Designing a minibinder against a putative HK97-gp10 tail component

A site that combines helices with an exposed strand edge poses two chemical problems. The binder must offer backbone hydrogen bonds to the strand, and it must fit side chains against nonpolar helical surfaces bordered by charged residues. Here the site belongs to a putative tail component of the bacteriophage HK97-gp10 family, from Hyphomicrobiales. Every structure and every effect on binding described below is computed rather than measured.

Target sequence: MRAEGFDQLVIALRHAGERVEDKARKTMRRGADKIVKTAQLYAPVDKHNLEDSIHKEIGYERRGRLKIDIVMGGEVNGVNVDRYALLVHENYSSLKPGAGTIAKRMANPGVYIGEKFLERAMADSEAKLKNAMISAVAEEWTLEGGEGDSDDDDED

Starting binder sequence: DIEDIIIKGLLKFSMKIEKKKDKNGKIVETKAVIEMKINYKALDKLPKKVKTYPSPEAVKKELDAIVEKYKNKNGDNFSEDDDQ

Predicted structure:
Amino acid sequence: MRAEGFDQLVIALRHAGERVEDKARKTMRRGADKIVKTAQLYAPVDKHNLEDSIHKEIGYERRGRLKIDIVMGGEVNGVNVDRYALLVHENYSSLKPGAGTIAKRMANPGVYIGEKFLERAMADSEAKLKNAMISAVAEEWTLEGGEGDSDDDDED
Amino acid sequence: DIEDIIIKGLLKFSMKIEKKKDKNGKIVETKAVIEMKINYKALDKLPKKVKTYPSPEAVKKELDAIVEKYKNKNGDNFSEDDDQ
Repeated sequence: MRAEGFDQLVIALRHAGERVEDKARKTMRRGADKIVKTAQLYAPVDKHNLEDSIHKEIGYERRGRLKIDIVMGGEVNGVNVDRYALLVHENYSSLKPGAGTIAKRMANPGVYIGEKFLERAMADSEAKLKNAMISAVAEEWTLEGGEGDSDDDDED
Repeated sequence: DIEDIIIKGLLKFSMKIEKKKDKNGKIVETKAVIEMKINYKALDKLPKKVKTYPSPEAVKKELDAIVEKYKNKNGDNFSEDDDQ
């Protein structure tokens, strides 16, 4: 006698810790790269030093744990960007935009280029990245477990 | 759903903005932080062979039991670094 409905429902976690973690790490790194790219888009521009100073760093990495910091600053083309990046991010609202920022705004209608570019990039990415992380873990659980061949992992 | 169980017991993921202020309240650092933790103890106890279940409820019951058994003492399935 076999159980009804789900007697063929299969849950197999193959290569459990390693595969789940690899998928989650890859998803998180890609998400961080998209946040960097979005923050670069949102940032005011002069000679691109601010945009180029936005990058990810590994804050902490151990088995089962990954922390990625997305930061702005450092030396870019021989220029230390620390104070400028912080000033623009936190206090830009009262400054007149330079020619580069005006040109960038004209080239990107509908995109606000200005202060809080890192915060705004994070906020805009939050729902999609959280869902992608959930999917990365869930995908390793129900590989063909009775569901069809639907491509649920096709994210924006 | 099974996804909800997995996420509540197997993955902790956060996104936040961190700001450091000096003693006068001036912001001197801003960064974005994203972090994940995976409950390795629970993952090691999940089925590693093909297993059939009569219903999604049966799957949920087994997963909840595994997650609950491997919670840390503070009710958090994700221990600090010493558990890695």

The binder has 84 residues. Its second strand pairs with the target's strand edge, while its first strand and first helix lie against a long helical stretch of the target. Each candidate is made from, and compared with, the best design so far, called the parent.

1. With Thr30Leu, the binder is expected to bind about as tightly as the parent. Binder Thr30, on the second strand, hydrogen bonds to target Glu90. Leucine has no hydroxyl and instead rests against target Met72 and His89, so nonpolar contact may compensate for the lost bond. The edit is not kept.

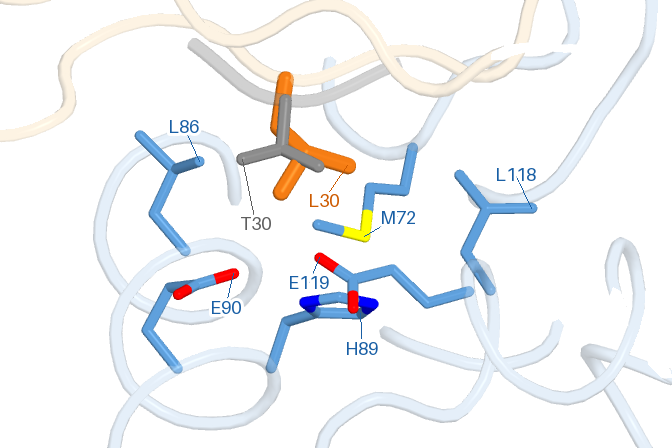
Thr30Leu near target Met72, His89 and Glu90, with the old side chain gray, the new one orange and target residues blue. The close-ups each come from a single predicted structure, whose polar contacts are dashed; the discussion ignores those that don't recur across predictions.

2. Phe13Leu + Met36Pro likely makes the binder a looser binder than the parent. On the first strand, Leu13 retains phenylalanine's contacts with target Met28, Leu129 and Lys130 but no longer reaches Met133. On the second, Pro36 loses methionine's contacts with target Ala24 and Arg25 and its backbone hydrogen bond with Leu66. Proline has no amide hydrogen to donate, which plausibly disrupts the strand pairing. Both edits are dropped.

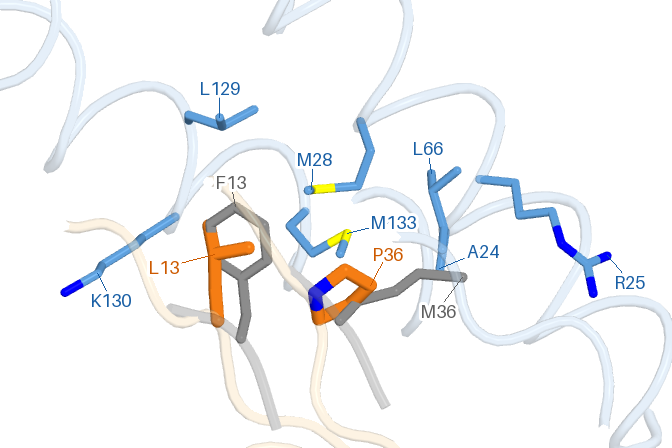
Phe13Leu + Met36Pro among target Ala24, Met28, Leu66, Leu129 and Met133.

3. Relative to the parent, Lys31Ala + Leu63Ile gives a roughly equivalent predicted binder. Binder Lys31, on the second strand, lies across target Val71 and forms a salt bridge with Asp69, but also sits near the like charge of target Lys67. Alanine gives up attraction and repulsion together and only grazes the target, so the effects may cancel. Position 63, in the binder's third helix, touches target Trp141 with either side chain. The parent stands.

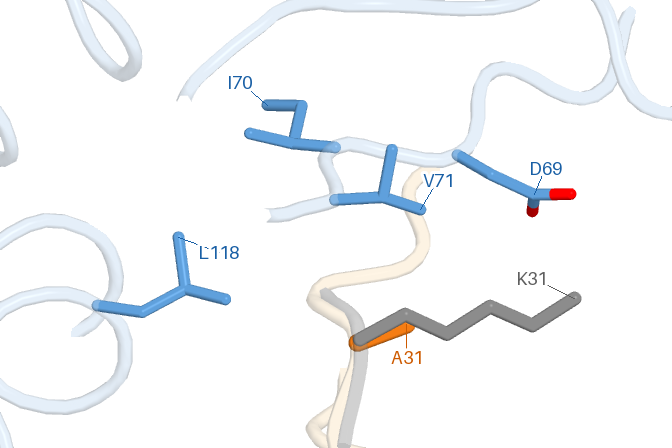
Lys31Ala beside target Asp69, Ile70, Val71 and Leu118.

4. With Lys31Arg + Val59Leu, predicted binding is essentially unchanged. Arginine preserves the positive charge, the salt bridge with target Asp69 and the contact with Val71. In the binder's third helix, Leu59 meets target Leu9 and Ile11 just as valine does. These conservative edits find no new partners, and neither is kept.

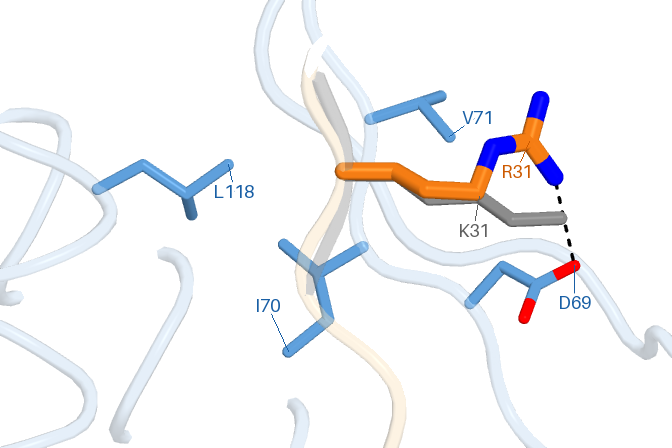
Lys31Arg beside target Asp69 and Val71.

5. Phe13Leu + Met36Gln likely leaves the binder neither tighter nor looser. Binder Leu13 again loses target Met133, but Gln36 keeps the backbone bond with target Leu66 and most of methionine's contacts, missing only Arg25. Because candidate 2 shares Phe13Leu, the comparison points to proline as the liability there. Glutamine, though polar, may be long and flexible enough to stand in for methionine. The parent is unchanged.

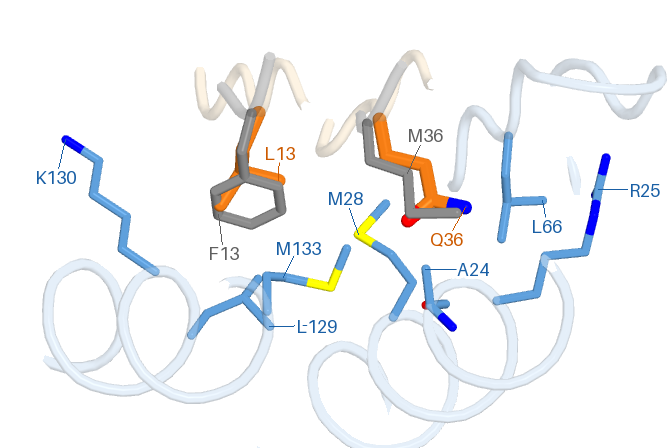
Phe13Leu + Met36Gln among target Ala24, Arg25, Met28, Leu66 and Met133.

6. Ser79Gly yields a binder modelled as about equal to the parent. Serine, in the binder's C-terminal loop, has no steady partner on the target, and glycine merely brushes target Gly64. Binder Leu63 also loses its contact with target Trp141, at no evident cost. The edit is set aside.

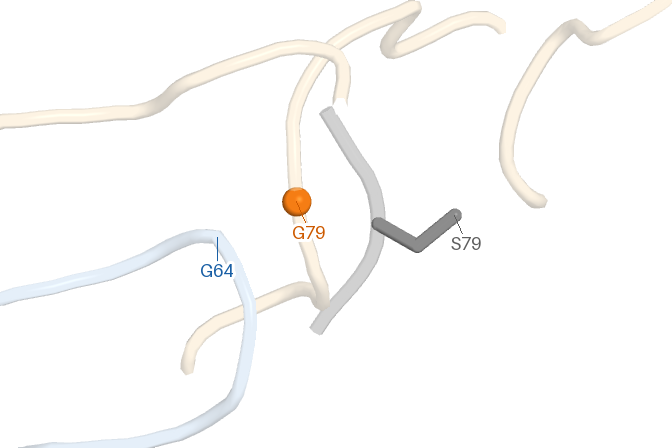
Ser79Gly near target Gly64, with the old binder superimposed on the new pose.

7. With Glu29Ile, the binder is expected to hold on about as tightly as before. Both side chains, on the second strand, only skim target Leu86. Exchanging a charge for a hydrophobic group probably gains little where so little surface is buried. The starting design remains the parent.

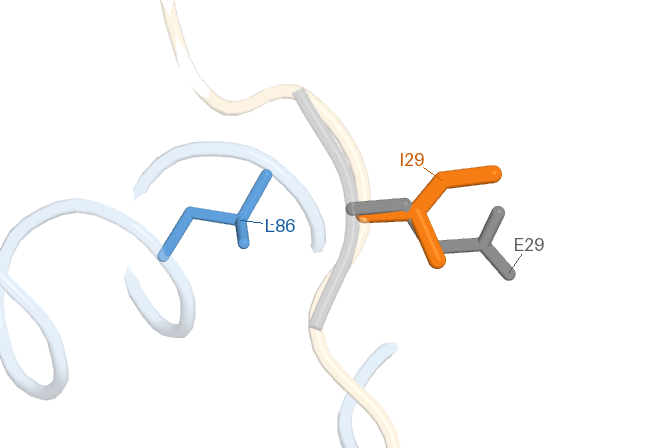
Glu29Ile next to target Leu86.

8. Leu10Tyr likely makes the binder tighter than the parent. In the binder's first helix, Leu10 leans on target Trp141. Tyrosine keeps that contact, reaches target Val20 and hydrogen bonds to the backbone of Gly17. A large ring tipped with a hydroxyl appears to suit this spot, where nonpolar side chains adjoin accessible backbone. The binder also shifts: its Leu43 moves from target Val20 to Trp141, while its Lys51 and Tyr53 lose backbone bonds with target Ile11 and Leu9. This candidate becomes the parent.

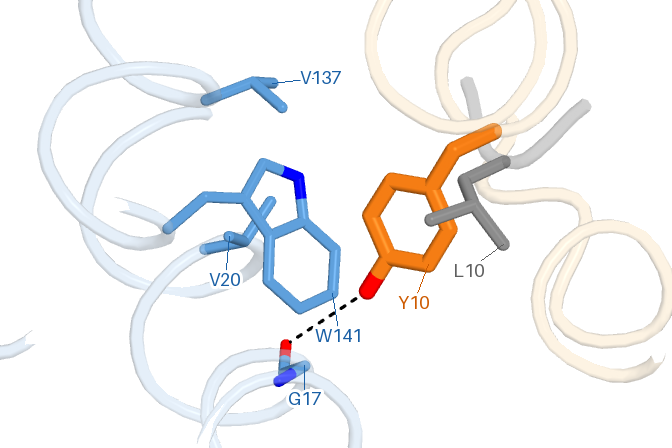
Leu10Tyr among target Gly17, Val20, Val137 and Trp141.

9. Relative to the new parent, Met36Leu gives a poorer predicted binder. Leucine keeps the backbone bond with target Leu66 and picks up Arg25, but its side chain no longer lies against Leu66. The binder shifts, and its Tyr10 loses target Gly17 and Val20. Since glutamine is tolerated here in candidate 5, reach and shape seem to matter more than hydrophobicity alone. Methionine stays.

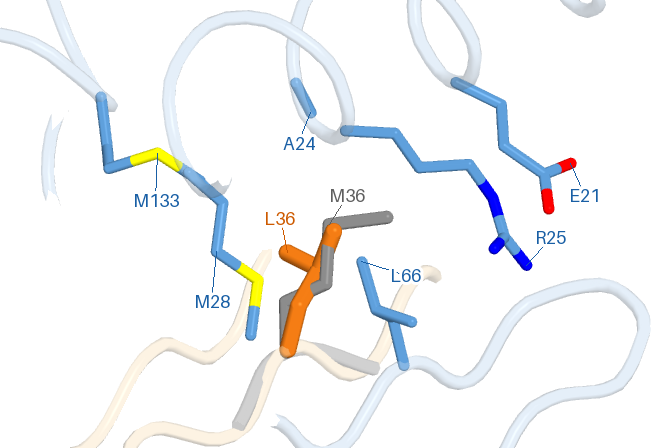
Met36Leu among target Ala24, Arg25, Met28, Leu66 and Met133.

10. With Thr30Phe, the binder is expected to bind less tightly. The ring trades threonine's hydrogen bond with target Glu90 for contacts with Met72, His89, Leu118 and Glu119. Leucine makes a similar trade harmlessly in candidate 1, but here the binder moves and its Lys19 loses a salt bridge with target Glu90. Phenylalanine may be too bulky to fit without disturbing its neighbours, and it is not kept.

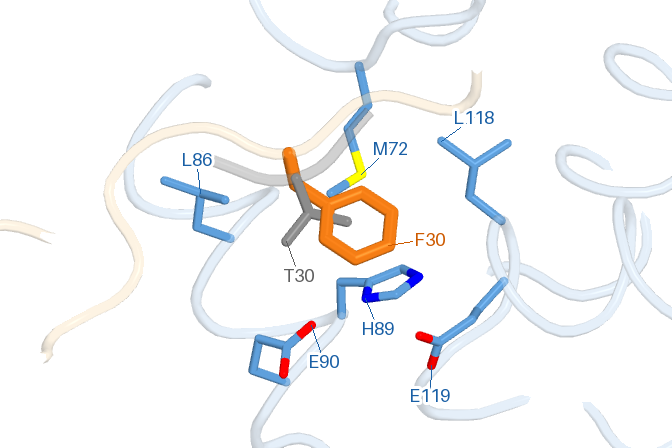
Thr30Phe among target Met72, His89, Glu90, Leu118 and Glu119.

11. Met36Asp + Lys37Asn probably loosens predicted binding, though this result is less certain. Binder Asp36 retains the backbone bond with target Leu66, but of methionine's side-chain partners only Met28 remains. A short, charged group is plausibly a poor match for this largely nonpolar patch. Binder Asn37 still touches target Arg65 and removes lysine's like charge beside it. The two effects cannot be separated, and both edits are dropped.

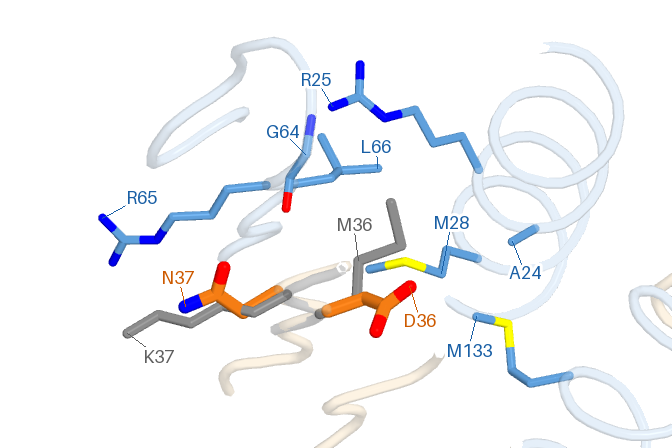
Met36Asp + Lys37Asn near target Met28, Arg65 and Leu66.

12. Relative to the parent, Lys31Gly gives a far poorer predicted binder. The contacts with target Asp69 and Val71 vanish, and the binder adopts a different pose in which glycine scarcely reaches target Met72 and Leu86. Alanine also gives up the salt bridge in candidate 3, on the earlier parent, without such a penalty. The likelier cause is therefore glycine's flexibility, which may destabilize the pairing strand. Lysine stays.

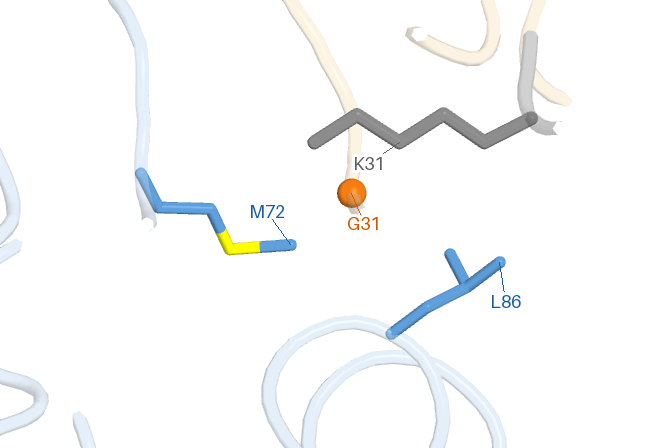
Lys31Gly near target Met72 and Leu86, with the old binder superimposed on the new pose.

13. With Ala32Arg + Leu63Val, the binder is expected to bind far less tightly. Binder Ala32 tucks its methyl group against target Leu118 and Met122 while its backbone pairs with Ile70. Arginine reaches target Glu90 and Glu119 to form salt bridges, but that backbone bond is lost and the binder shifts. Binder Val63 meets target Ala138 and Thr142, where leucine makes only glancing contact. Crowding at position 32 is a plausible cause, although no candidate isolates it. Neither edit is kept.

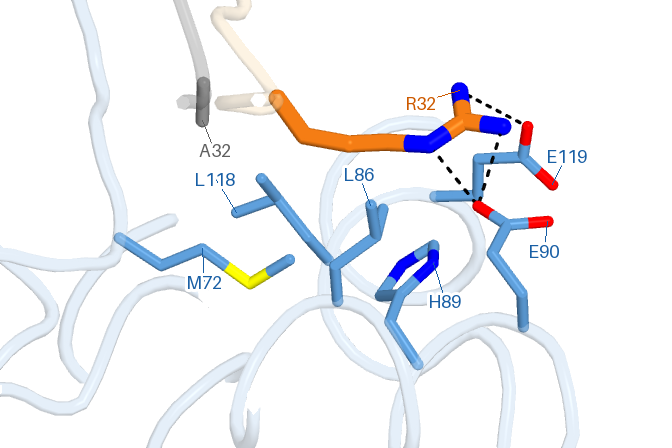
Ala32Arg near target His89, Glu90, Leu118 and Glu119, with the old binder superimposed on the new pose.

14. Asn72Ile likely makes the binder looser than the parent. Neither side chain at this loop position touches the target steadily, so local contacts do not explain the result. The pose does shift, separating binder Tyr10 from target Gly17 and Val20, as in candidate 9. The edit is dropped.

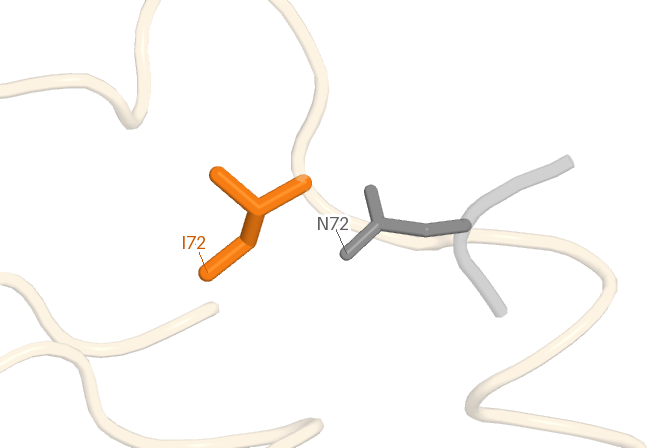
Asn72Ile, with the old binder superimposed on the new pose and no target residue near enough to draw.

15. Leu43Ile + Ser55Ile yields a binder modelled as poorer than the parent. In the binder's second helix, position 43 leaves target Trp141 for Leu13 and Arg14. Loop position 55 goes from grazing target Phe6 to resting on Ala12. Meanwhile binder Tyr10 loses target Trp141 and its bond to Gly17. The new contacts may not repay these losses, but neither edit can be blamed alone. The parent stands.

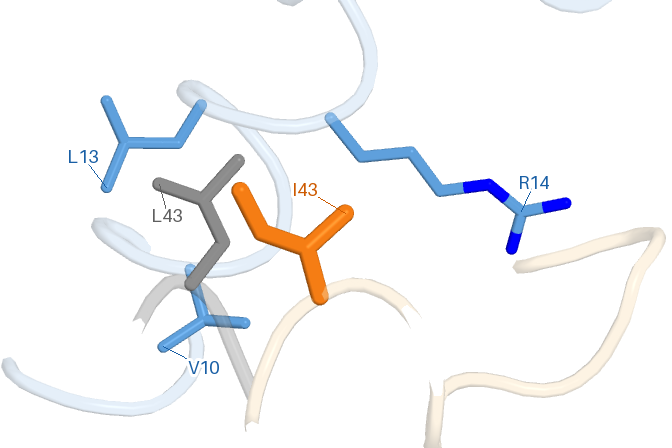
Leu43Ile near target Val10, Leu13 and Arg14, with the old binder superimposed on the new pose.

16. With Ile34Leu + Lys73Leu, the binder is expected to bind more tightly. On the second strand, Leu34 keeps the backbone bond with target Ile68 and the contacts with target Met28, Ala32 and Met122, while its side chain exchanges Ile68 for Ile35. In the binder's C-terminal loop, Lys73 has no steady partner, whereas Leu73 settles against target Asn131 and Ile134 and bonds through its backbone to Ser135. Nearby, binder Val67 gains contact with target Trp141, and the backbone of binder Tyr70 also bonds to Ser135. A better strand fit, wider coverage of the target helix, or both could explain the gain. Both edits pass into the parent.

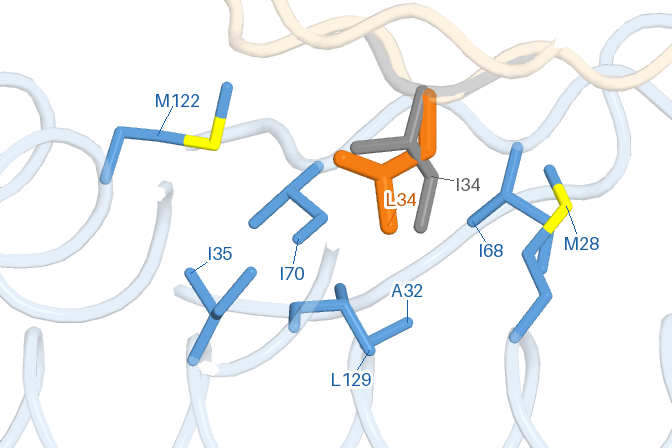
Ile34Leu among target Met28, Ala32, Ile35, Ile68 and Met122.

17. Thr30Val + Met36Leu likely makes the binder looser than this parent. Valine resembles threonine in shape and touches target Leu86 and Glu90, but cannot make the side-chain hydrogen bond. Binder Leu36 keeps its backbone pairing yet loses side-chain contact with target Arg25 and Leu66, and the pose shifts. Met36Leu is unfavorable alone in candidate 9, so valine need not be responsible. Neither edit is kept.

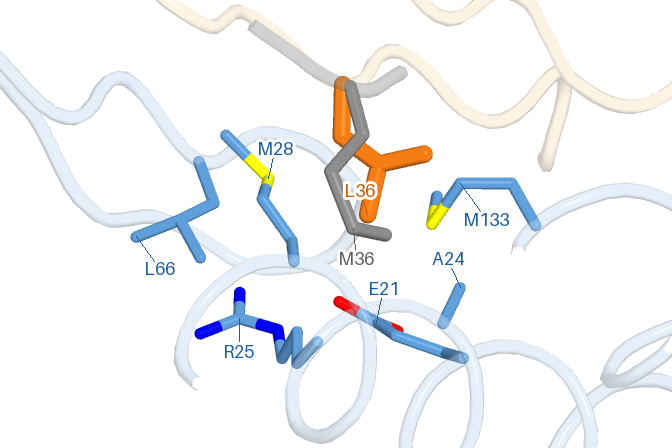
Met36Leu among target Ala24, Arg25, Met28 and Leu66.

The best design overall is candidate 16, which carries Leu10Tyr + Ile34Leu + Lys73Leu. It is predicted to bind far better than the starting design, and its interface is modelled with confidence.

Final binder sequence: DIEDIIIKGYLKFSMKIEKKKDKNGKIVETKAVLEMKINYKALDKLPKKVKTYPSPEAVKKELDAIVEKYKNLNGDNFSEDDDQ

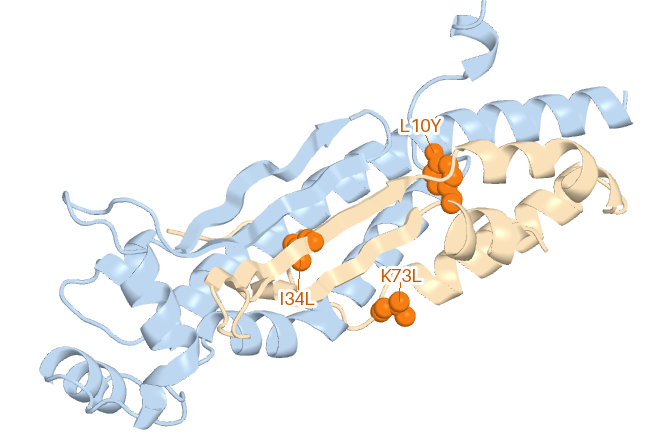
The whole final complex, with the target pale blue, the binder pale orange and the side chains that differ from the start as orange spheres.

The predictions favor a binder whose second strand pairs with the target's edge, binder positions 32, 34, 36 and 38 bonding to the backbones of target Ile70, Ile68, Leu66 and Gly64. Along that strand they suggest a modestly sized side chain at 30, something other than glycine at 31, a small residue at 32, an aliphatic one at 34 and a long, flexible one at 36. On the neighbouring strand, nonpolar binder residues 11, 13, 15 and 17 cover the target's helical surface, and binder Lys19 pairs with target Glu90 and Glu119.

Beyond the strands, the predictions favor tyrosine at binder position 10, spanning target Gly17, Val20 and Trp141, and leucine at 73, tested only alongside Leu34. They disfavor proline, leucine and probably aspartate at 36, as well as phenylalanine at 30 and, by inference, arginine at 32. An added hydrophobic contact or salt bridge appears to be a poor bargain when it costs the strand pairing or pulls binder Tyr10 from its partners.